The target was a protein from Chloroflexota, the WXG100 family type VII secretion target.

Target sequence: MSFLQFLRGEVDNVMSGVNQQQQIVSGVLDRVNSYVPKIQSAWIGGDANEFAADVARKVVPAMTELIAAIGGVNLNLTRATNVIDQADAKVKSMADGIGDMFDKI

Starting minibinder sequence: NALERIKKLRDRVGRPGDKVEEILGYLKKRLKRRAGENPEQAEAAKDIREQLEEAQDEFDDTKKDIKNEIDREVDVMKVLEKIKKKKKK

Folding the sequences together gives this model.
């Protein structure tokens, strides 16, 4: 396995890990959202409404921003794969050129 | 500038990650205060607070794992930048 193939594998592993963590973050958001109706059904008064407002105004925007930022990491990892693949193609082209020189001997 | 790009992405993930951690802590403290102020609703507040604590623990683990993945990308980008510099010589 070449060094460039090793780097390509590392990028693939990071992309998989980032995707898994993004799914976990989305699950945490869903669970926090699920607490709103539970509190509204169990509580009387303005505190239930204030909790719902805090979830909608604080938790959801911050979690949405985090999920979007994680997506940007995956986009940057895709750029890394393109750089590695282009470098790998150049190495193969140079190796073919060396082989052609030997044939002329 | 791929290295500068990933460093900016690390900050763009870190700030909302820290904000989420702070907000979850605030919500947990609020549920604790409600339990102290209204004993009739204390059991429901305790139950939801415990569920929120579990969600907070999972988020803290995920925040650490995301940081580790981004740090690995930083290492990859440093290697790629060194390869580019050698080829331009």

All structures and binding outcomes here were predicted by computation, and none was measured in an assay.

The first mutant carried the replacement I66→E in helix 2 of the starting binder, which served as the template, the best design so far. I66 had rested against target Q21 and I70. I66→E: predicted binding deteriorated sharply versus the template. The glutamate reached the same residues, but binder T62 lost its hydrogen bond to target Q21. Burying a charge beside the target's hydrophobic I70 was the likely cost.

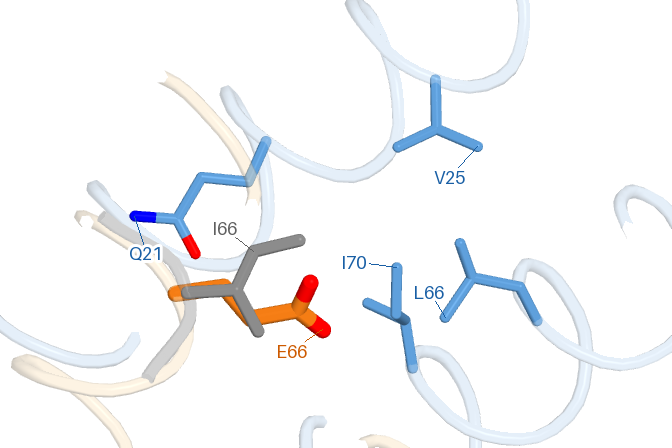
Binder I66→E, with the old side chain in gray, the new one in orange, and target Q21, V25, L66 and I70 in blue. Each close-up shows one of several predicted models, with close polar atoms joined by dashes; the text counts only contacts that most of the models share.

The next mutant combined V13→I and R30→Q in helix 1. V13 had touched target A69 and I70, while R30 had formed salt bridges with target E50 and D54. V13→I with R30→Q — computed call: far worse. The complex could not be modelled reliably, so there were no contacts to explain the drop or assign it to either replacement.

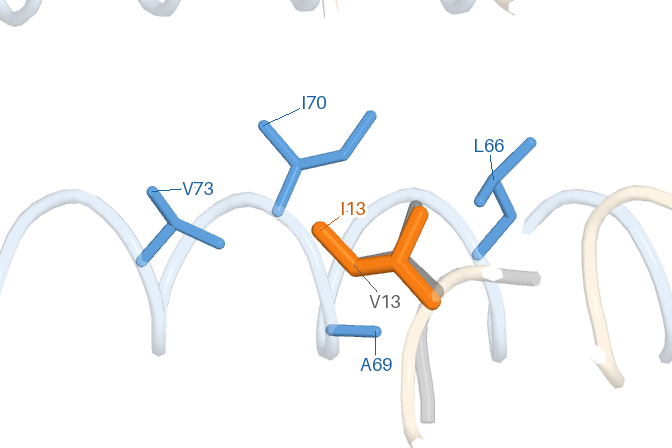
Binder V13→I beside target L66, A69, I70 and V73.

V13→I was then paired with R72→K in helix 2, where the arginine had lain against target V14 and formed a salt bridge with target E10. Predicted binding to the target after this pair: greatly reduced. I13 added contact with target L66, while K72 kept V14 but lost the bridge. Binder Y26 also lost its hydrogen bond to target D54. The shorter lysine may have reached E10 poorly, though its effect was not isolated.

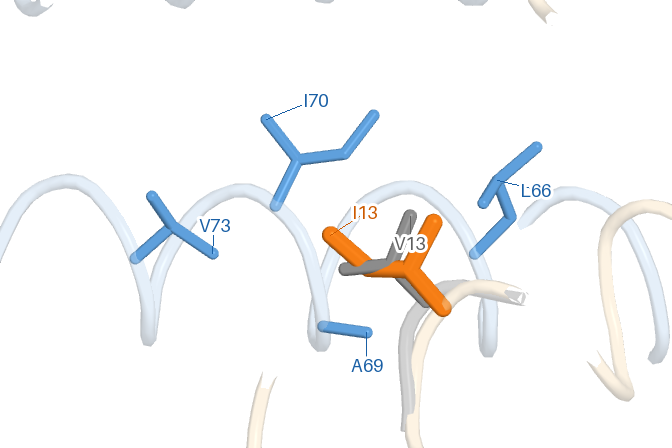
Binder V13→I among target L66, A69, I70 and V73.

L31→F enlarged a helix 1 leucine that had sat against target W43 and F51. L31→F: modelled binding fell far below that of the template. The phenylalanine left both aromatic partners and met target I39 instead, and binder I48 came away from target Y35. The rigid ring probably fitted this site less well than the branched leucine, although both were hydrophobic.

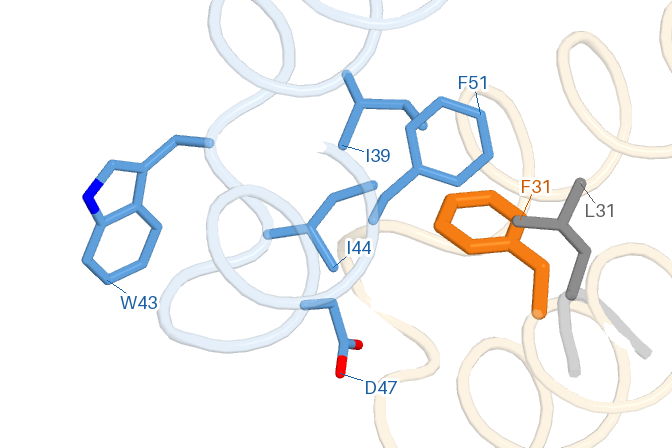
Binder L31→F with target I39, W43, I44, D47 and F51.

R30→H and R72→Y replaced two binder arginines, the first bridged to target E50 and D54, the second to target E10. R30→H with R72→Y — predicted call: worse. H30 still touched E50, and Y72 hydrogen-bonded to E10 while leaning on target V14, but neither formed a salt bridge. Weaker charge pairing at one site or both may have contributed.

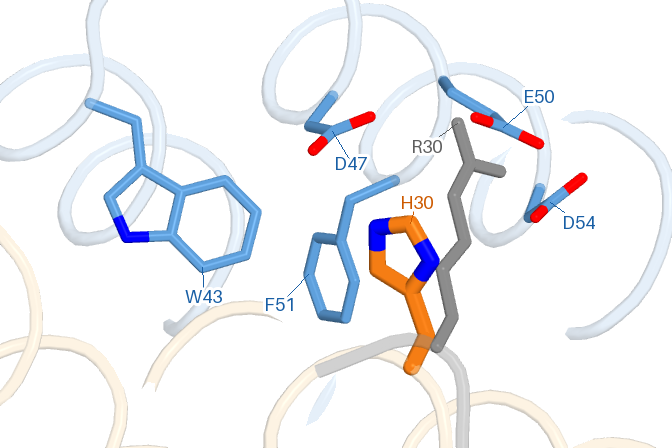
Binder R30→H near target W43, D47, E50, F51 and D54.

Q41→N shortened a helix 2 side chain that had touched target W43. Computed binding to the target after Q41→N: improved. The asparagine kept W43, reached target I44 and hydrogen-bonded to its backbone. Binder E40 and A44 also gained contact with target I44 and A42, respectively. An amide shorter by one methylene apparently let the helix settle closer to this target loop. This mutant became the template.

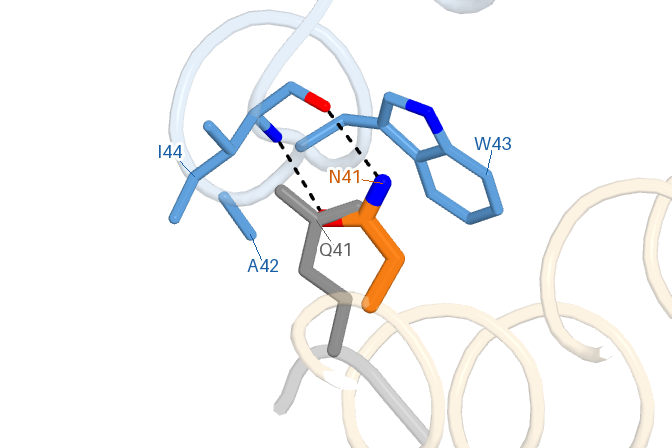
Binder Q41→N beside target A42, W43 and I44.

L9→S and A35→M both lay in helix 1. L9 had covered target G72, V73 and N76, whereas A35 had only grazed target W43. L9→S with A35→M: expected binding weakened versus the template. The serine scarcely reached V73 and N76, and the methionine found no lasting partner. Trading leucine's hydrophobic surface for a small polar group seemed the likelier cause.

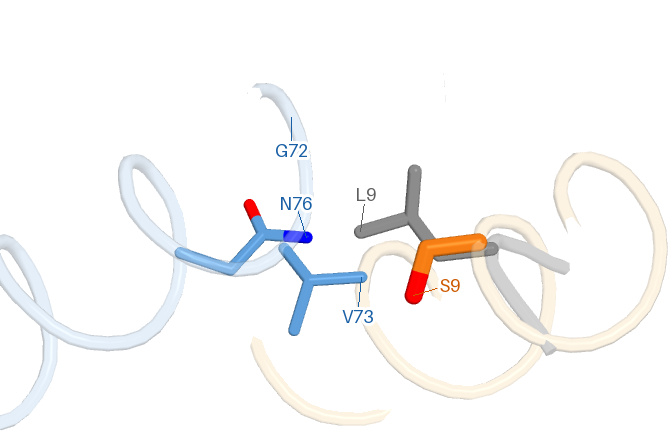
Binder L9→S facing target G72, V73 and N76.

N41→M and T62→H came together in helix 2. N41 had engaged target W43 and I44, and T62 had touched target I24 and hydrogen-bonded to target Q21. N41→M with T62→H — modelled call: much worse. H62 preserved the threonine's contacts, but M41 kept only W43, and binder E40, A44 and A45 lost their contacts around the target loop. A loosened loop interface could have explained the drop, as could the histidine's bulk.

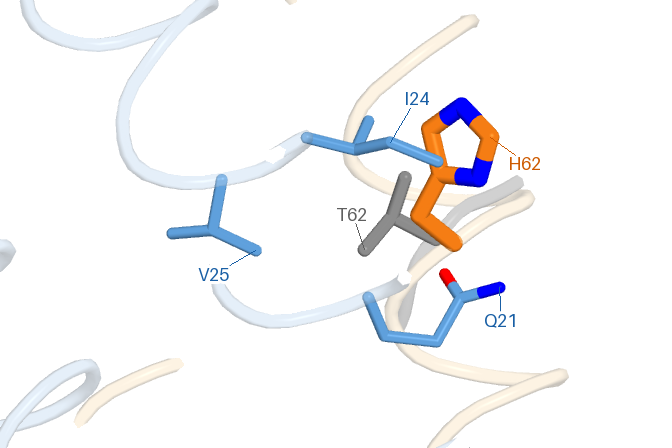
Binder T62→H with target Q21, I24 and V25.

V20→T in helix 1 was combined with E69→L in helix 2. V20 had contacted target A62 and M63, and E69 had lain over target G17 and V18. Predicted binding to the target after both replacements: improved. T20 retained only M63, while L69 covered target V14, G17 and V18. Leucine plausibly suited this nonpolar patch better than a carboxylate, though neither replacement was tested alone. Both joined N41 in the template.

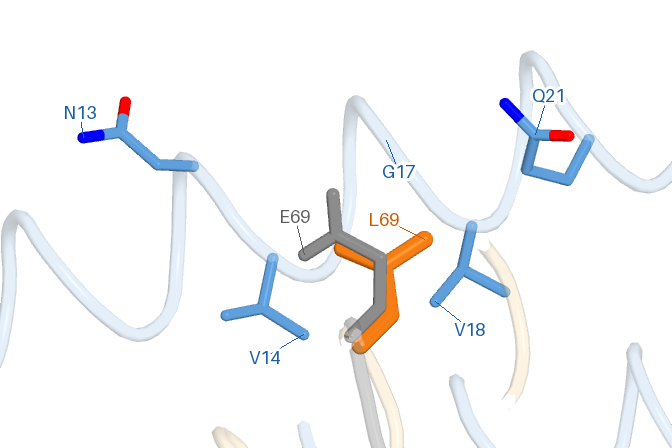
Binder E69→L over target N13, V14, G17, V18 and Q21.

A55→L was tried with R72→K, both in helix 2. A55 had sat just within reach of target V28, R31, V32 and Y35, and R72 had paired with target E10. A55→L with R72→K: computed binding dropped steeply versus the template. L55 pressed against V28, R31 and Y35, but binder Q51 lost its hydrogen bond to target K38, and K72 again lacked the salt bridge. The leucine may have crowded its neighbours, adding to any cost of the lysine.

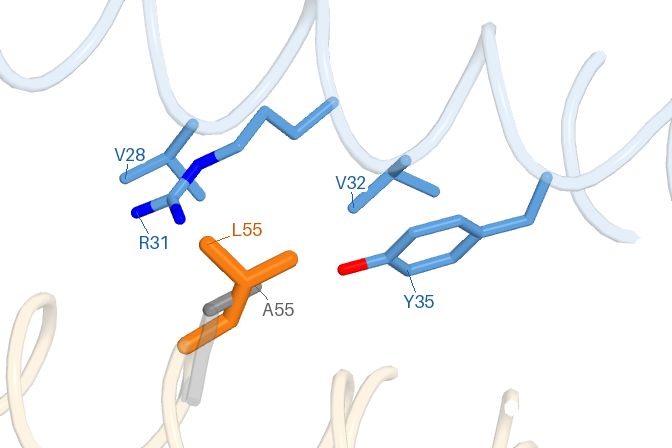
Binder A55→L among target V28, R31, V32 and Y35.

N41→F and D65→H put two rings into helix 2. N41 had touched target W43 and bonded to the backbone of target I44, while D65 had met target Q21. N41→F with D65→H — predicted call: no real difference. H65 stayed on Q21, and F41 lay against target I39 and W43 without the hydrogen bond. Hydrophobic packing may have compensated for that bond. The template was kept.

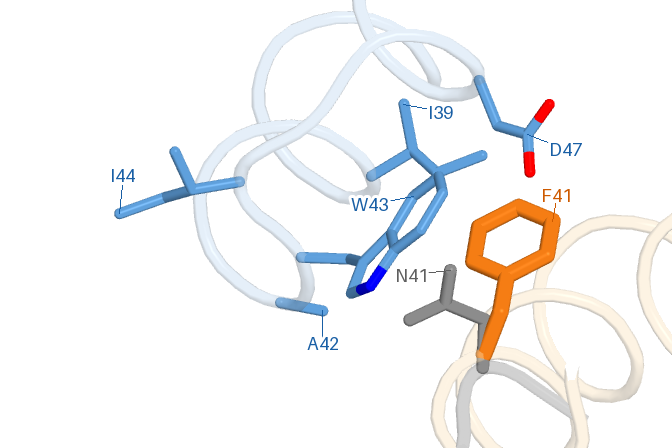
Binder N41→F with target I39, A42, W43, I44 and D47.

V13→I and G17→A each added a carbon to helix 1. In this template V13 had touched target A69, and G17 had only brushed target L66. Modelled binding to the target after the pair: essentially unchanged. I13 reached target L66, A69 and I70, and A17 settled on L66. The site seemed to tolerate the extra bulk without benefiting from it, and neither replacement was carried forward.

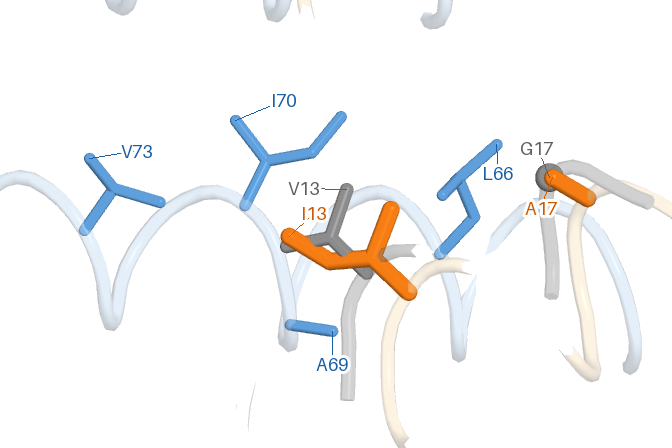
Binder V13→I and G17→A beside target L66, A69, I70 and V73.

L31→F was next combined with R72→F. The leucine had contacted target W43 and F51, and the arginine target E10 and V14. L31→F with R72→F: predicted binding deteriorated greatly versus the template. This time F31 kept both aromatic partners and added target I39, while F72 touched E10 and V14 with no salt bridge. The earlier result for L31→F alone suggested a poor fit despite these contacts, possibly compounded by the lost charge pair.

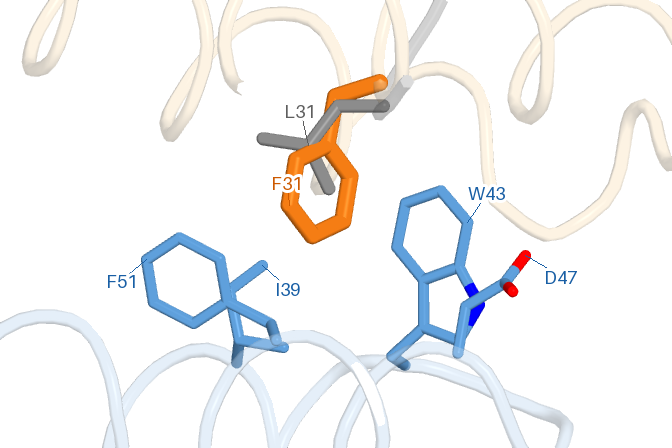
Binder L31→F among target I39, W43, D47 and F51.

R30→M and R72→F put nonpolar side chains where binder arginines had bridged to target E50 and D54 and to target E10. R30→M with R72→F — computed call: worse. M30 lay along target E50 and F51, and F72 against target E10 and V14. The loss could not be apportioned, but every mutant lacking R72 had now scored below its template, which suggested that the bridge to E10 mattered.

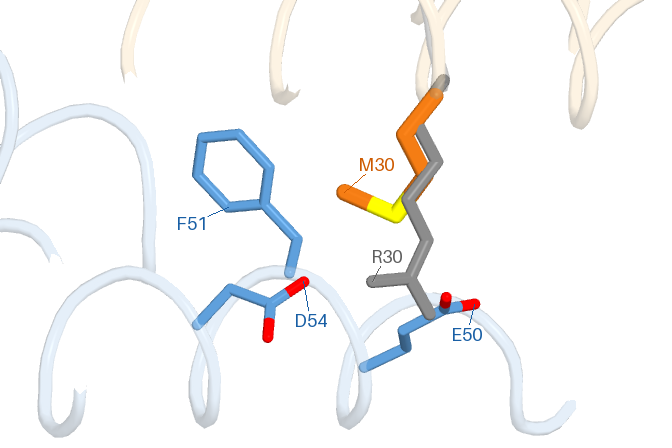
Binder R30→M near target E50, F51 and D54.

R34→N in helix 1 accompanied I66→Q in helix 2. R34 had leaned on target W43 and formed salt bridges with target D47 and E50, and I66 had touched target Q21 and I70. Expected binding to the target after these replacements: reduced. N34 kept W43 but exchanged its bridges for a hydrogen bond to D47. Q66 kept the isoleucine's partners. Either the lost charge or another polar group beside target I70 could have been responsible.

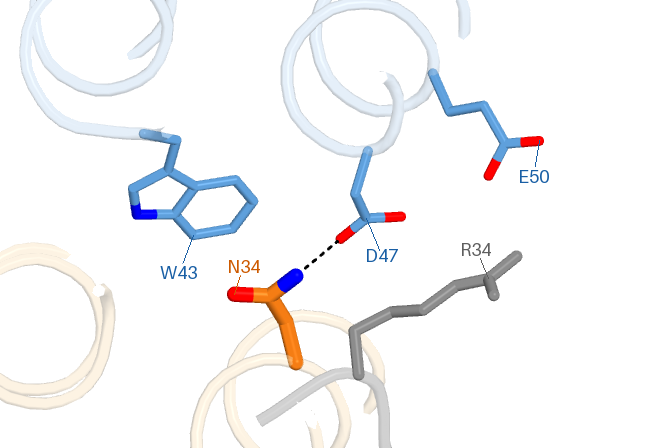
Binder R34→N with target W43, D47 and E50.

E54→Q and D65→E were conservative replacements in helix 2, where E54 had skimmed target R31 and D65 had rested on target Q21. E54→Q with D65→E: predicted binding held steady versus the template. Both new residues made the same contacts as the old ones, suggesting that neither the charge at 54 nor the length at 65 mattered much. Neither was retained.

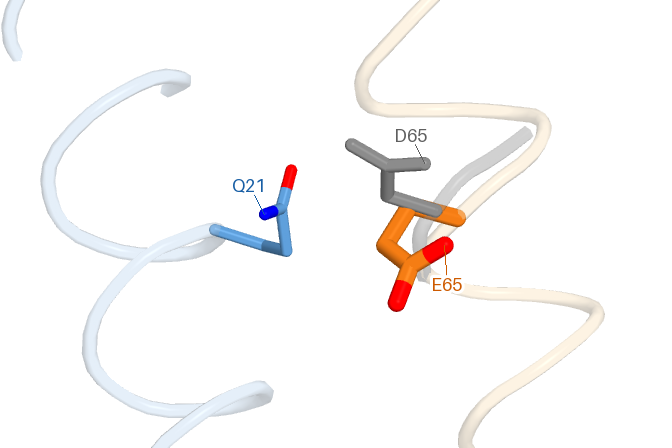
Binder D65→E beside target Q21.

L24→R and L31→E introduced charges into helix 1. L24 had made only marginal contact with target V32, while L31 had nestled against target W43 and F51. L24→R with L31→E — modelled call: far worse. Neither new side chain held on to the target, and binder V13, P16 and T20 lost contacts farther along the helix. A carboxylate was probably unwelcome on the aromatic patch, although the arginine may also have disturbed the helix's position.

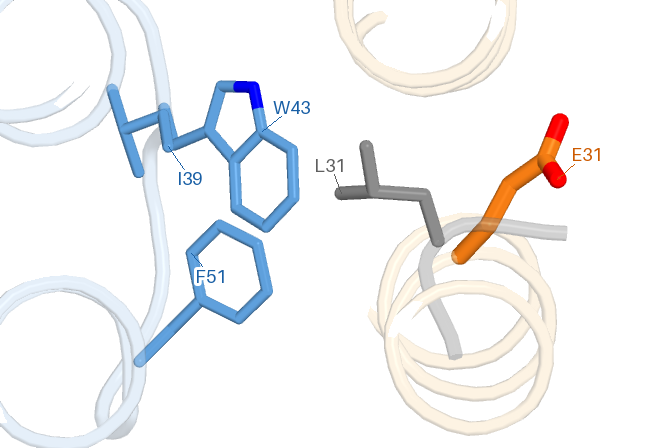
Binder L31→E with target I39, W43 and F51.

E73→A trimmed a helix 2 glutamate that had touched target L77. Computed binding to the target after E73→A: about the same. The alanine still reached L77, and binder R5 gained a hydrogen bond to target N76. The carboxylate therefore appeared dispensable, but the template kept E73.

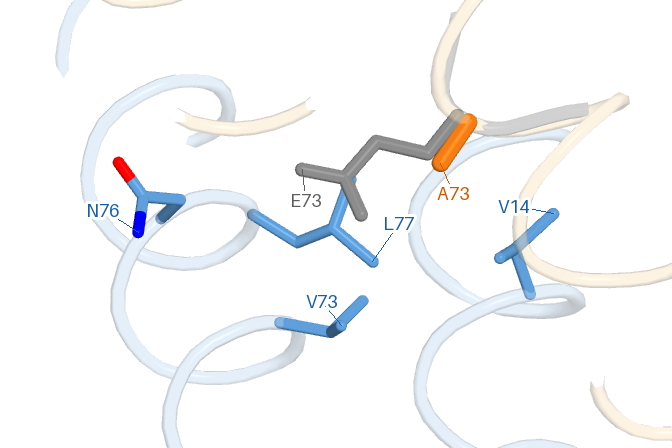
Binder E73→A near target V14, V73, N76 and L77.

P16→A and R30→F were made together in helix 1. P16 had contacted target E65 and L66, and R30 had formed salt bridges with target E50 and D54. P16→A with R30→F: predicted binding improved over the template. A16 kept the proline's partners, F30 spread across target D47, E50 and F51, and binder A2 and R5 gained hydrogen bonds to target N76. Alanine may have regularised the helix by restoring the backbone NH that proline lacks, and the ring's packing may have offset the lost bridges. Their shares were not separated, and both were kept.

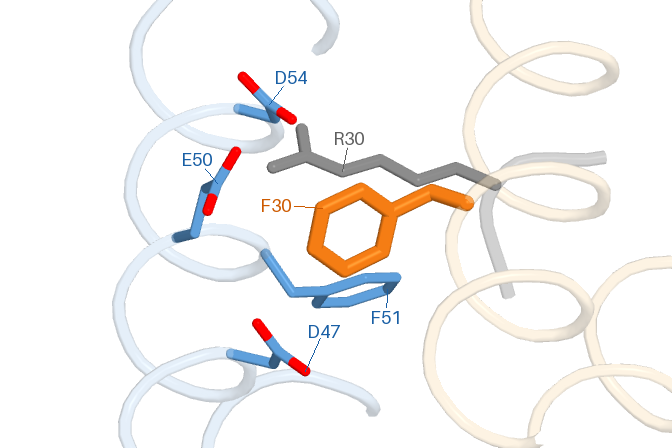
Binder R30→F against target D47, E50, F51 and D54.

That mutant was the best design overall. It carried P16→A, V20→T, R30→F, Q41→N and E69→L, and was predicted to bind far better than the starting design, with a confidently modelled interface.

Final sequence: NALERIKKLRDRVGRAGDKTEEILGYLKKFLKRRAGENPENAEAAKDIREQLEEAQDEFDDTKKDIKNLIDREVDVMKVLEKIKKKKKK

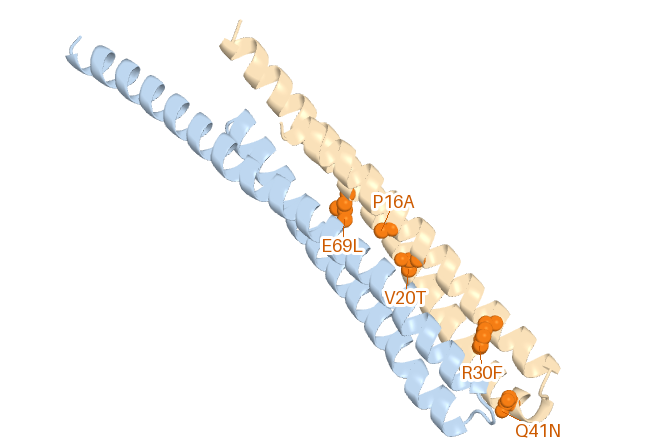
The whole final complex, with the target in pale blue, the binder in pale orange and the side chains that differed from the start as orange spheres.

The predictions favored a binder with well-fitted aliphatic side chains along both helices: L31 on target W43 and F51, I66 on target Q21 and I70, and, on evidence from paired replacements, L9 on target G72 and V73 and L69 on target V14, G17 and V18. At the target's W43–I44 loop they favored the short amide of binder N41, the only gain traced to a single replacement, although phenylalanine there was tolerated in one pair. Binder A16 and T20 each arrived with an improvement, but their own contributions remained unknown.

Salt bridges appeared to differ in value. The predictions favored keeping binder R72 opposite target E10, and possibly R34 opposite target D47 and E50, whereas binder position 30 could give up its charge for an aromatic ring against target F51, at least alongside A16. They disfavored phenylalanine at binder position 31 and glutamate at 66 most clearly. Paired replacements also argued against charges at 24 and 31, serine at 9, glutamine at 66 and added bulk at 55 or 62. Extra contact alone did not reliably improve predicted binding, and side-chain shape and polarity seemed to matter more.